User: The target is a bacterial ribbon-helix-helix domain-containing protein.

Target sequence: MCHIFAGQNPENYAFETRSIRLMGHTTSIRLESKFWEVLEKISASQNLTMAKFVSQLYEEALDIHGEITNFASLLRCCCINFLEPEFNHSQLVEESGARSSGFAASA

Starting minibinder: SKARKARVERMVRQAEELFEDDPAHGAIIALEVTDFFGETEMAIEYVKRAIRYLEEGRTLMSPEEVKQKLAEAKQHLKDLEAELAKEEAANQ

The two are predicted to dock like this:
Amino acid sequence: MCHIFAGQNPENYAFETRSIRLMGHTTSIRLESKFWEVLEKISASQNLTMAKFVSQLYEEALDIHGEITNFASLLRCCCINFLEPEFNHSQLVEESGARSSGFAASA
Amino acid sequence: SKARKARVERMVRQAEELFEDDPAHGAIIALEVTDFFGETEMAIEYVKRAIRYLEEGRTLMSPEEVKQKLAEAKQHLKDLEAELAKEEAANQ
Repeated sequence: MCHIFAGQNPENYAFETRSIRLMGHTTSIRLESKFWEVLEKISASQNLTMAKFVSQLYEEALDIHGEITNFASLLRCCCINFLEPEFNHSQLVEESGARSSGFAASA
Repeated sequence: SKARKARVERMVRQAEELFEDDPAHGAIIALEVTDFFGETEMAIEYVKRAIRYLEEGRTLMSPEEVKQKLAEAKQHLKDLEAELAKEEAANQ
């Protein structure tokens, strides 16, 4: 009984929000649950915790571009890129930032 | 570049496969990938797919969420079409 509503099926909880410390600030990040699962796999493949992988990716993006306009979009693209046969997140970060659209990122 | 466009095409297909059970959301994620890489013509293709799937109800979203996403997608399509026109004029 006590966890019937909290145990909603994945369709009802397609999105999860997690708080991650980035550059000394606690940041709330909302992503589809499927992407959190992929981020765990990426982090494990690099012998990192998910929080450390995410913060390192944030810092790398800042180093390359000087700013980050849509970090959730970067995370989603990183996940999709990882699911391809030839994963390289450093190249993905270098290619990022061609356009900062508000619509797709808010979805 | 041709190499980047080919990579974006593969990523877009992967995004659609990841969300096969929610085609409207899959199209929205594919659109996000094309936006991320600045592929304006592909972005127009996928925002049109998202609009079509939303209008057809091919989604797990609630009716209220569909209404909001549809309005946003139609505005984004206008923005992308304006961006494409600017890109084409710059090739003059």

Advisor: All structures and binding outcomes here come from computation rather than experiment.

User: What do the binder changes A6E in helix 1 and F36Y in helix 2 do?

Advisor: The predicted effect is strongly negative. Binder F36 rests against target S73, L74, C77, L92 and S96, while binder A6 has no stable contact. Tyrosine adds a hydroxyl to the ring, but the variant has no reliable placement, so the cause is unclear. The start remains the running best.

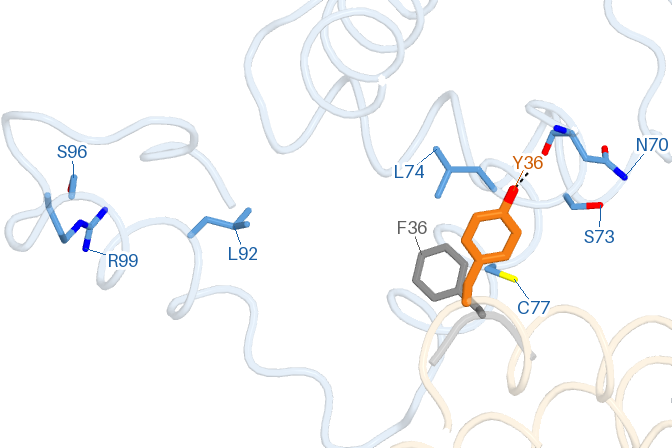
Binder F36Y is shown with the old side chain gray, the new one orange, and target residues including L74, C77 and L92 blue. Only one of the repeated predictions is pictured each time, with dashes for its possible hydrogen bonds; a bond that most other predictions lack is treated as absent in the text.

User: What about F36W, with F19P in the loop after helix 1?

Advisor: This pair has a large negative predicted effect. Binder F19 normally touches target E32, K34 and F35. Proline removes that aromatic ring, and tryptophan may crowd the site around binder position 36. Either could explain why no convincing complex emerges.

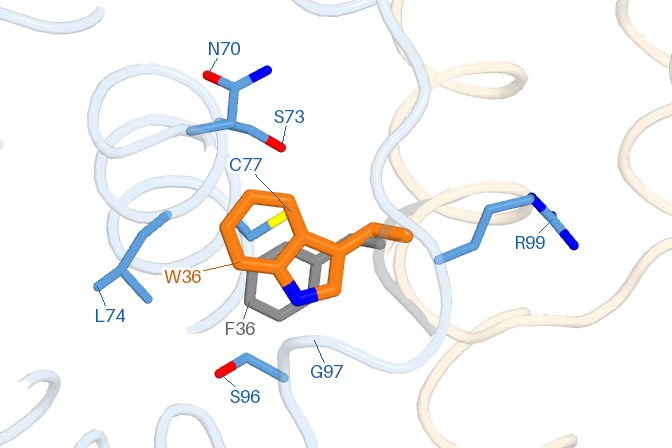
Binder F36W is overlaid on the earlier pose near target L74, C77 and S96.

User: How do D35Y in helix 2 and E72L in helix 4 fare?

Advisor: Their predicted effect is sharply negative. Binder D35 forms a salt bridge with target R99 and a hydrogen bond with target S101. Tyrosine lies against both and bonds to the arginine through backbone, but cannot pair charges. Binder L72 still touches target F103. Elsewhere, binder E83 gains a bridge to target R99, and binder F36 loses target S73. Losing aspartate's polar bonds is a plausible cost.

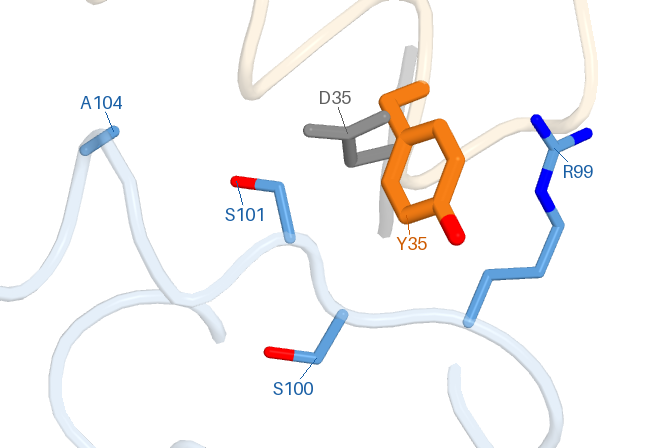
Binder D35Y appears with target R99, S100 and S101.

User: Suppose the binder takes F36R, F37Y, L60T and K69R together?

Advisor: The prediction is heavily negative, with no dependable binding arrangement. In the running best, binder F37 meets target L92 and E95, binder K69 meets target A107, and binder L60 has no regular partner. Placing arginine's charge beside target L74 and L92 may be costly, though it is not tested alone.

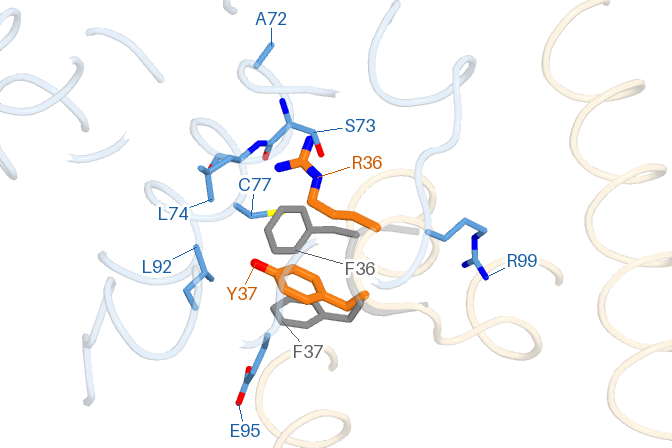
Binder F36R and F37Y are superimposed on the earlier pose beside target L74, L92 and E95.

User: And F19N with D35V?

Advisor: A large negative effect is predicted. Asparagine removes the ring beside target F35, and valine cannot form a salt bridge with target R99. The variant cannot be placed confidently, perhaps because separate parts of the interface suffer at once.

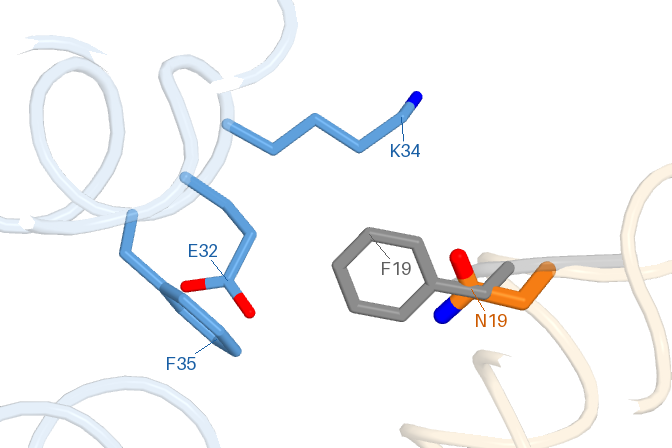
Binder F19N is laid onto the earlier pose by target E32, K34 and F35.

User: What happens with F36S and, in helix 4, H76L?

Advisor: The predicted effect is very negative. Serine would fill little of the space by target L74, C77 and L92, while leucine replaces the histidine ring lying against target F103. Lost packing is a reasonable guess, since the new contacts are unresolved.

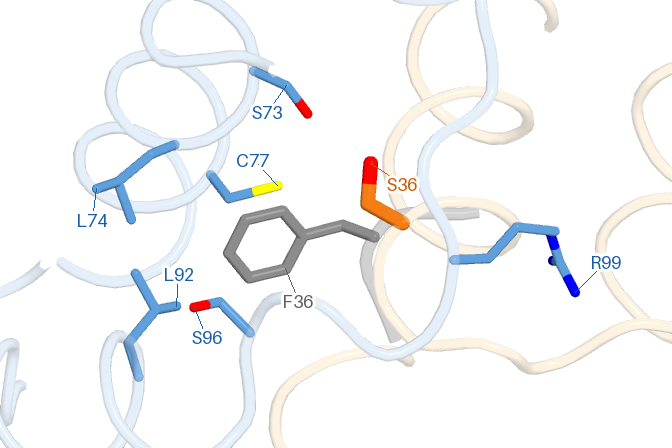
Binder F36S is set on the earlier pose among target L74, C77 and L92.

User: What if A6E and F36Y come with Q14E in helix 1 and E20K in the following loop?

Advisor: The predicted effect is positive, and this variant becomes the running best. Binder Y36 keeps most of the ring's packing and adds hydrogen bonds involving backbone with target L92, S96, G97 and A98. Binder E14 retains target I80 and L83 and also reaches E84, while binder D35 now leans on target R99. Binder E6 and K20 have no stable contacts.

Since A6E and F36Y fare poorly as a pair, Q14E, E20K or both make the difference, though the contacts do not show how.

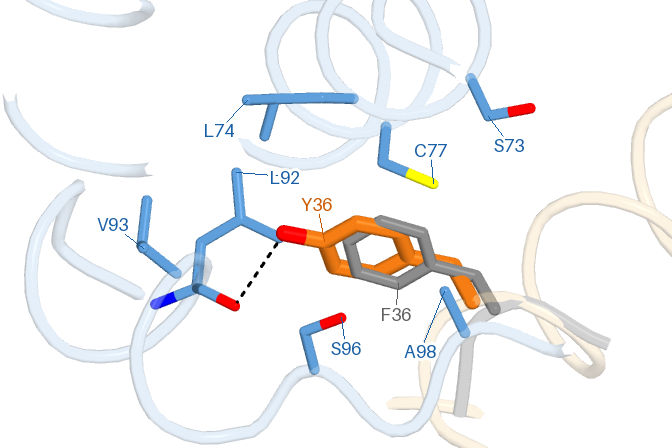
Binder F36Y appears among target C77, L92, S96 and A98.

User: From that design, what do D35E and Y36L give?

Advisor: They give a strongly negative predicted effect, and no trustworthy pose. Glutamate keeps the charge that pairs with target R99 but extends it farther. Leucine lacks the ring and hydroxyl that sit by target L92. Preserving charge and hydrophobicity may not suffice when shape changes.

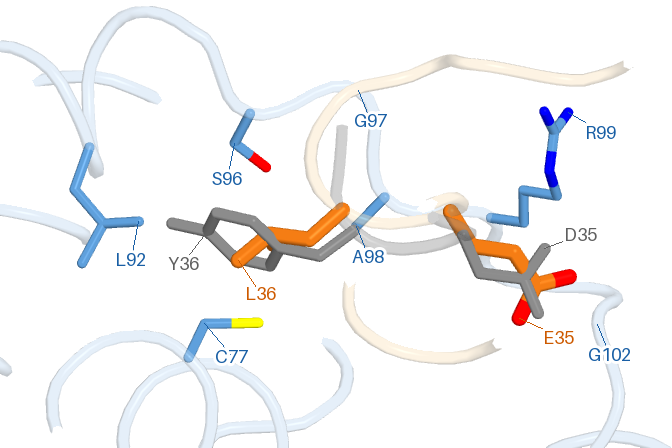
Binder Y36L and D35E are overlaid on the earlier pose near target L92, S96 and R99.

User: And Y36L with R10K in helix 1?

Advisor: Here the predicted effect is steeply negative. Binder R10 forms a salt bridge with target E84, and lysine offers the same charge with less reach. The new interface is uncertain. Leucine's recurrence at binder position 36 casts suspicion on it without isolating it.

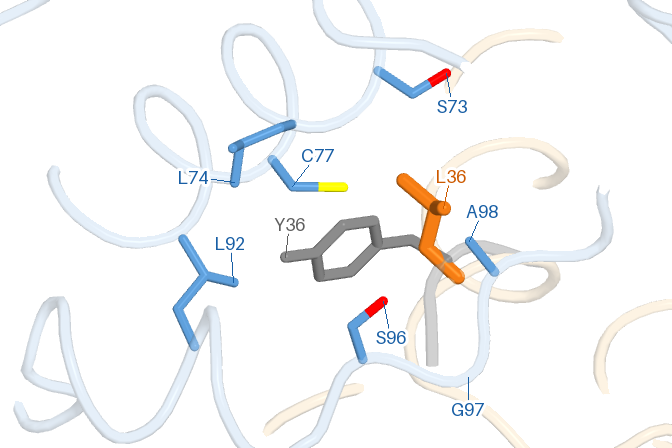
Binder Y36L is mapped onto the earlier pose beside target L74, C77 and L92.

User: How about Y36L, F37L, T40L and H76L?

Advisor: Together they are strongly negative in the prediction, leaving the binder without a clear position. The replaced rings touch target residues including C77, F87, L92 and F103, and binder T40 in helix 3 hydrogen-bonds to target R99. Leucine supplies neither a flat face nor a hydroxyl, which may explain the decline.

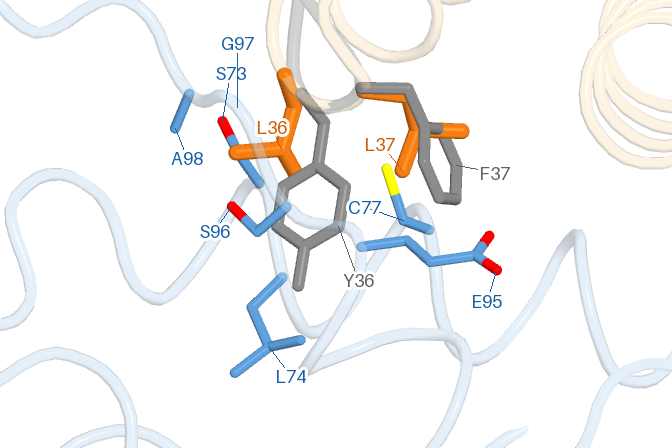
Binder Y36L and F37L are placed on the earlier pose near target C77, E95 and S96.

User: What do the loop changes F19L and E39D do?

Advisor: Their computed effect is large and negative. Binder F19 lies against target E32, K34 and F35, whereas binder E39 only grazes target R99. That makes the lost ring the likelier cause, although there is no reliable complex to check.

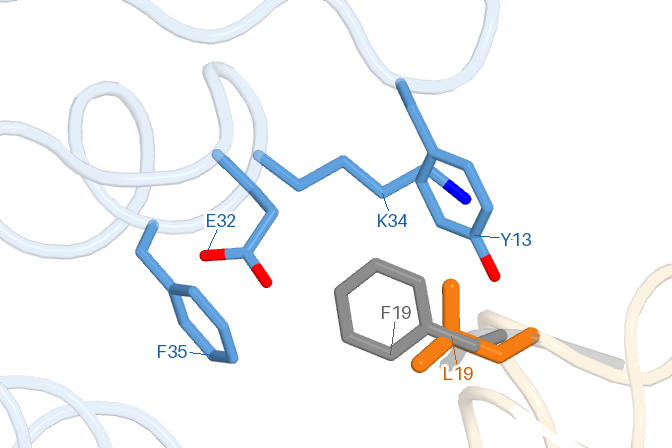
Binder F19L is superimposed on the earlier pose by target E32, K34 and F35.

User: What about H25Q in helix 2 with H76A?

Advisor: A strongly negative effect is predicted. Binder H25 touches target Y13 and hydrogen-bonds to target E32, and binder H76 rests on target F103. Glutamine can hydrogen-bond, but neither replacement has a ring, so poorer packing may be why the pose becomes uncertain.

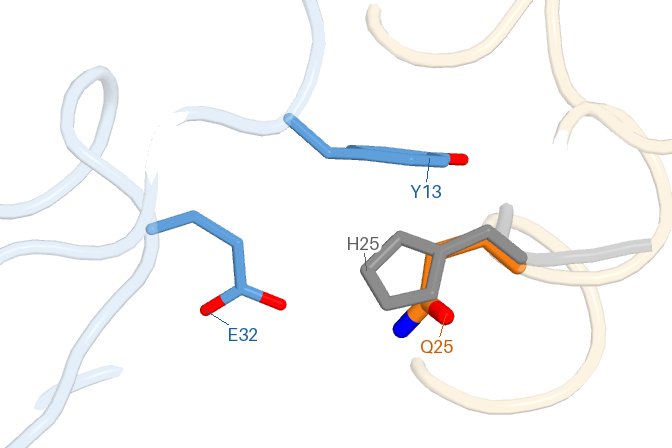
Binder H25Q is laid over the earlier pose with target Y13 and E32.

User: And the loop change D22K with Y36H?

Advisor: The modelled effect is deeply negative, with no settled placement. Binder D22 only brushes target Y13. Histidine is smaller and more polar than tyrosine, so it may suit target L74, C77 and L92 poorly, though the charge reversal could also matter.

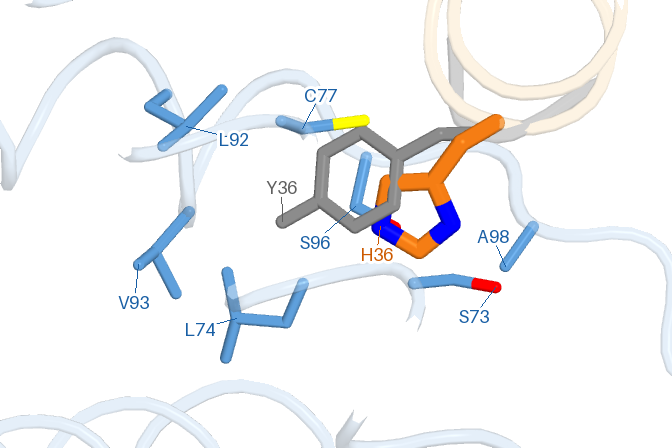
Binder Y36H is overlaid on the earlier pose among target L74, C77 and L92.

User: How does a variant with H25F, E32Q, F37I and D79R do?

Advisor: Its predicted effect is severely negative. Phenylalanine cannot keep histidine's hydrogen bond to target E32. The binder's own E32 bonds to target S73 and pairs with target R76, and glutamine removes its charge. Isoleucine reshapes the surface facing target F87 and L92, while binder D79 has no steady partner to lose. The complex is unresolved and the causes cannot be separated.

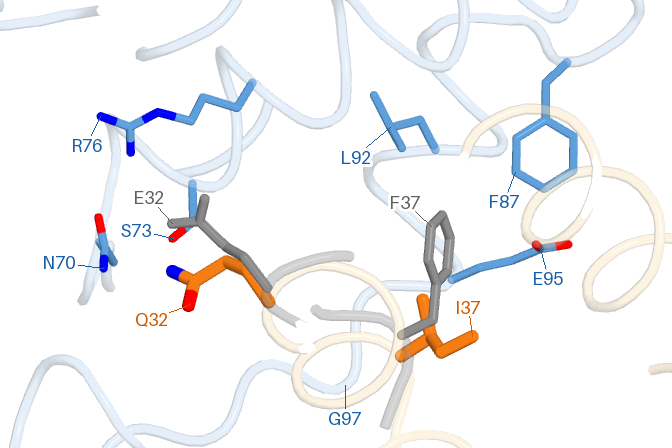
Binder E32Q and F37I are set on the earlier pose near target S73, R76, F87 and L92.

User: What follows from R4Q, Y36H, L80R and E83K?

Advisor: A large negative predicted effect follows, without a credible pose. Binder R4 skims target E95, while binder L80 touches target R99 and binder E83 just reaches it. New positive charges in helix 4 could repel that arginine, and histidine may again fit poorly beside target L92.

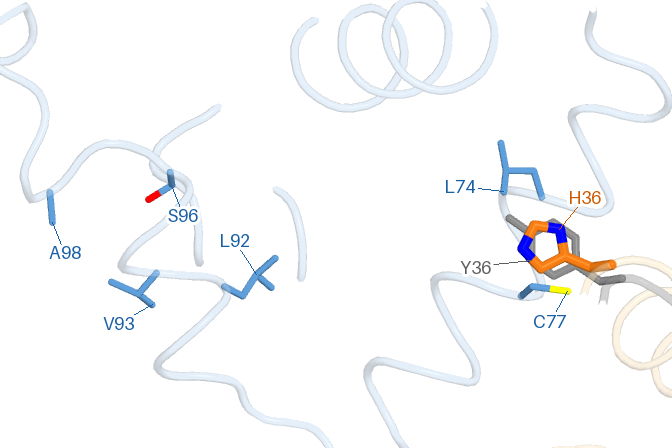
Binder Y36H is shown with target L74, C77, L92 and S96.

User: And R10H with K69W in helix 4?

Advisor: The prediction is strongly negative. Histidine is short and mostly neutral, so it probably gives up the salt bridge to target E84. Binder K69 touches target F103, where tryptophan may be too bulky. No dependable structure distinguishes these explanations.

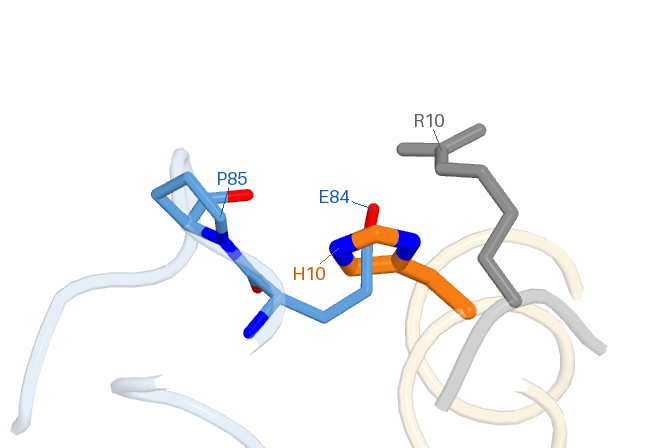
Binder R10H is mapped onto the earlier pose beside target E84 and P85.

User: What about E45R in helix 3 and S62P in the loop after it?

Advisor: This pair has a positive predicted effect and joins the running best. Neither position contacts the target steadily, before or after. Elsewhere, binder R4 gains a salt bridge to target E95, and binder V8 and M11 gain contact with target F87 and E86, respectively. Binder Y36 loses its backbone bond to target G97. Proline might stiffen the loop, but the contacts do not explain this indirect benefit.

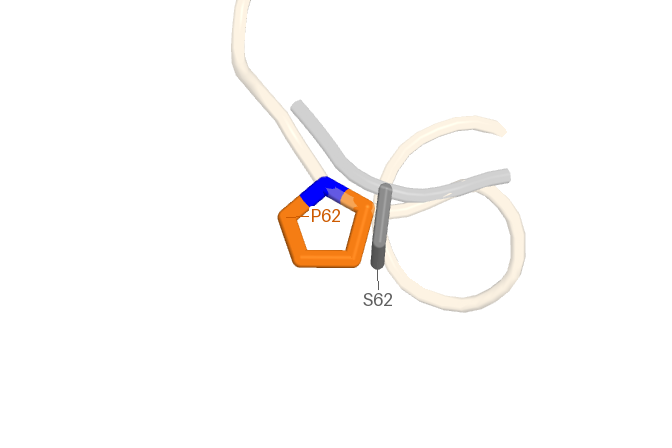
Binder S62P is shown with no target residue close enough to draw.

User: What do E14K and Y36F do from there?

Advisor: The effect is predicted to be positive, so both carry forward. Binder K14 keeps the contacts with target I80, L83 and E84 while removing a negative charge close to that glutamate. Binder F36 preserves the ring's packing but gives up hydrogen bonds to the backbone of target L92 and S96. Also lost are binder E32's hydrogen bond to target S73, and binder D35's backbone-to-backbone bond and binder L80's packing with target R99. Relief of charge repulsion may outweigh these losses, but neither change is isolated.

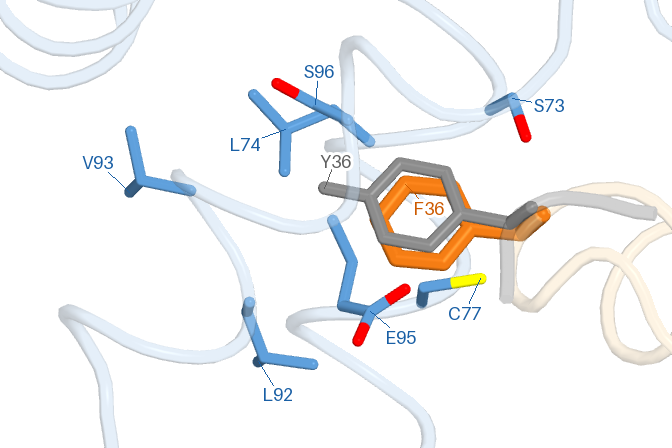
Binder Y36F appears among target L74, C77, L92 and S96.

User: How about R4K and A15D, both in helix 1?

Advisor: Their predicted effect is very negative, so the running best stands. Lysine may not reproduce arginine's bridge to target E95. Binder A15 lightly touches target I80, a nonpolar neighbor ill suited to aspartate. Both explanations are tentative because the variant has no reliable pose.

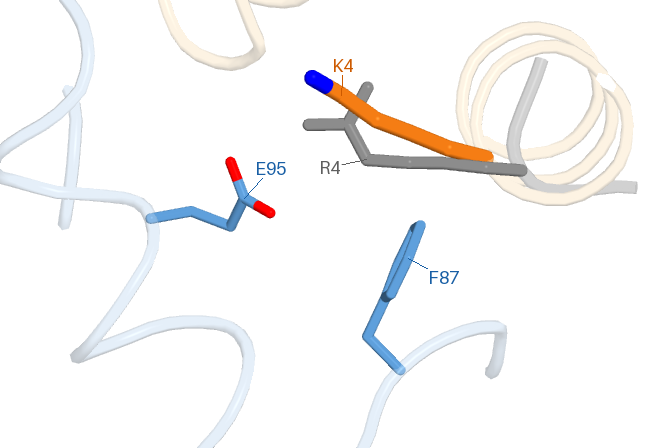
Binder R4K is overlaid on the earlier pose near target F87 and E95.

User: Which design is best overall?

Advisor: It carries A6E, Q14K, E20K, E45R and S62P relative to the start, with phenylalanine restored at position 36. The overall predicted effect is strongly positive, and the interface is modelled with confidence.

Final sequence: SKARKERVERMVRKAEELFKDDPAHGAIIALEVTDFFGETEMAIRYVKRAIRYLEEGRTLMPPEEVKQKLAEAKQHLKDLEAELAKEEAANQ

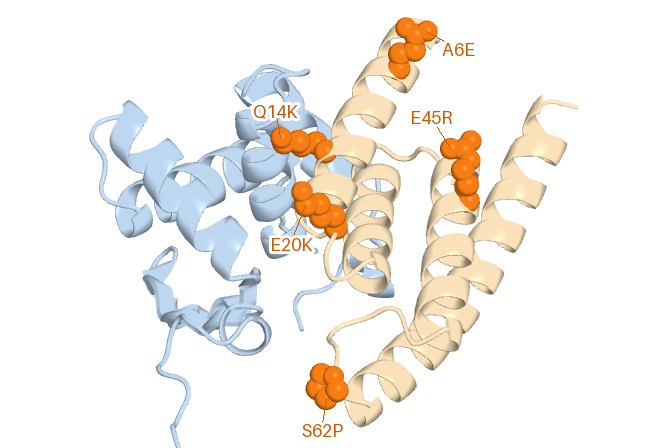
The whole complex shows the target in pale blue and the binder in pale orange, with side chains that differ from the start as orange spheres.

User: What does this target want from a binder?

Advisor: The predictions favor aromatic rings at binder positions 36 and 37, against target L74, C77, F87 and L92. Position 36 takes phenylalanine or, in some backgrounds, tyrosine. Binder L18, F19 and I29 cover target F35, binder M11 meets target I80, and binder I28, L31 and H76 help surround target F103.

Around this packing, they favor complementary polar groups. Binder E32 and D35 pair with target R76 and R99, and binder H25 and T40 hydrogen-bond to target E32 and R99. Positive residues suit helix 1, where binder R4, R10 and K14 face target E95, E86 and E84.

The predictions disfavor variants that put leucine, serine, histidine, arginine or tryptophan at binder position 36, remove the rings at 19, 25, 37 or 76, or replace the salt-bridging residues, even with the same charge. Because every variant combines changes, these cautions apply most firmly to the combinations tried.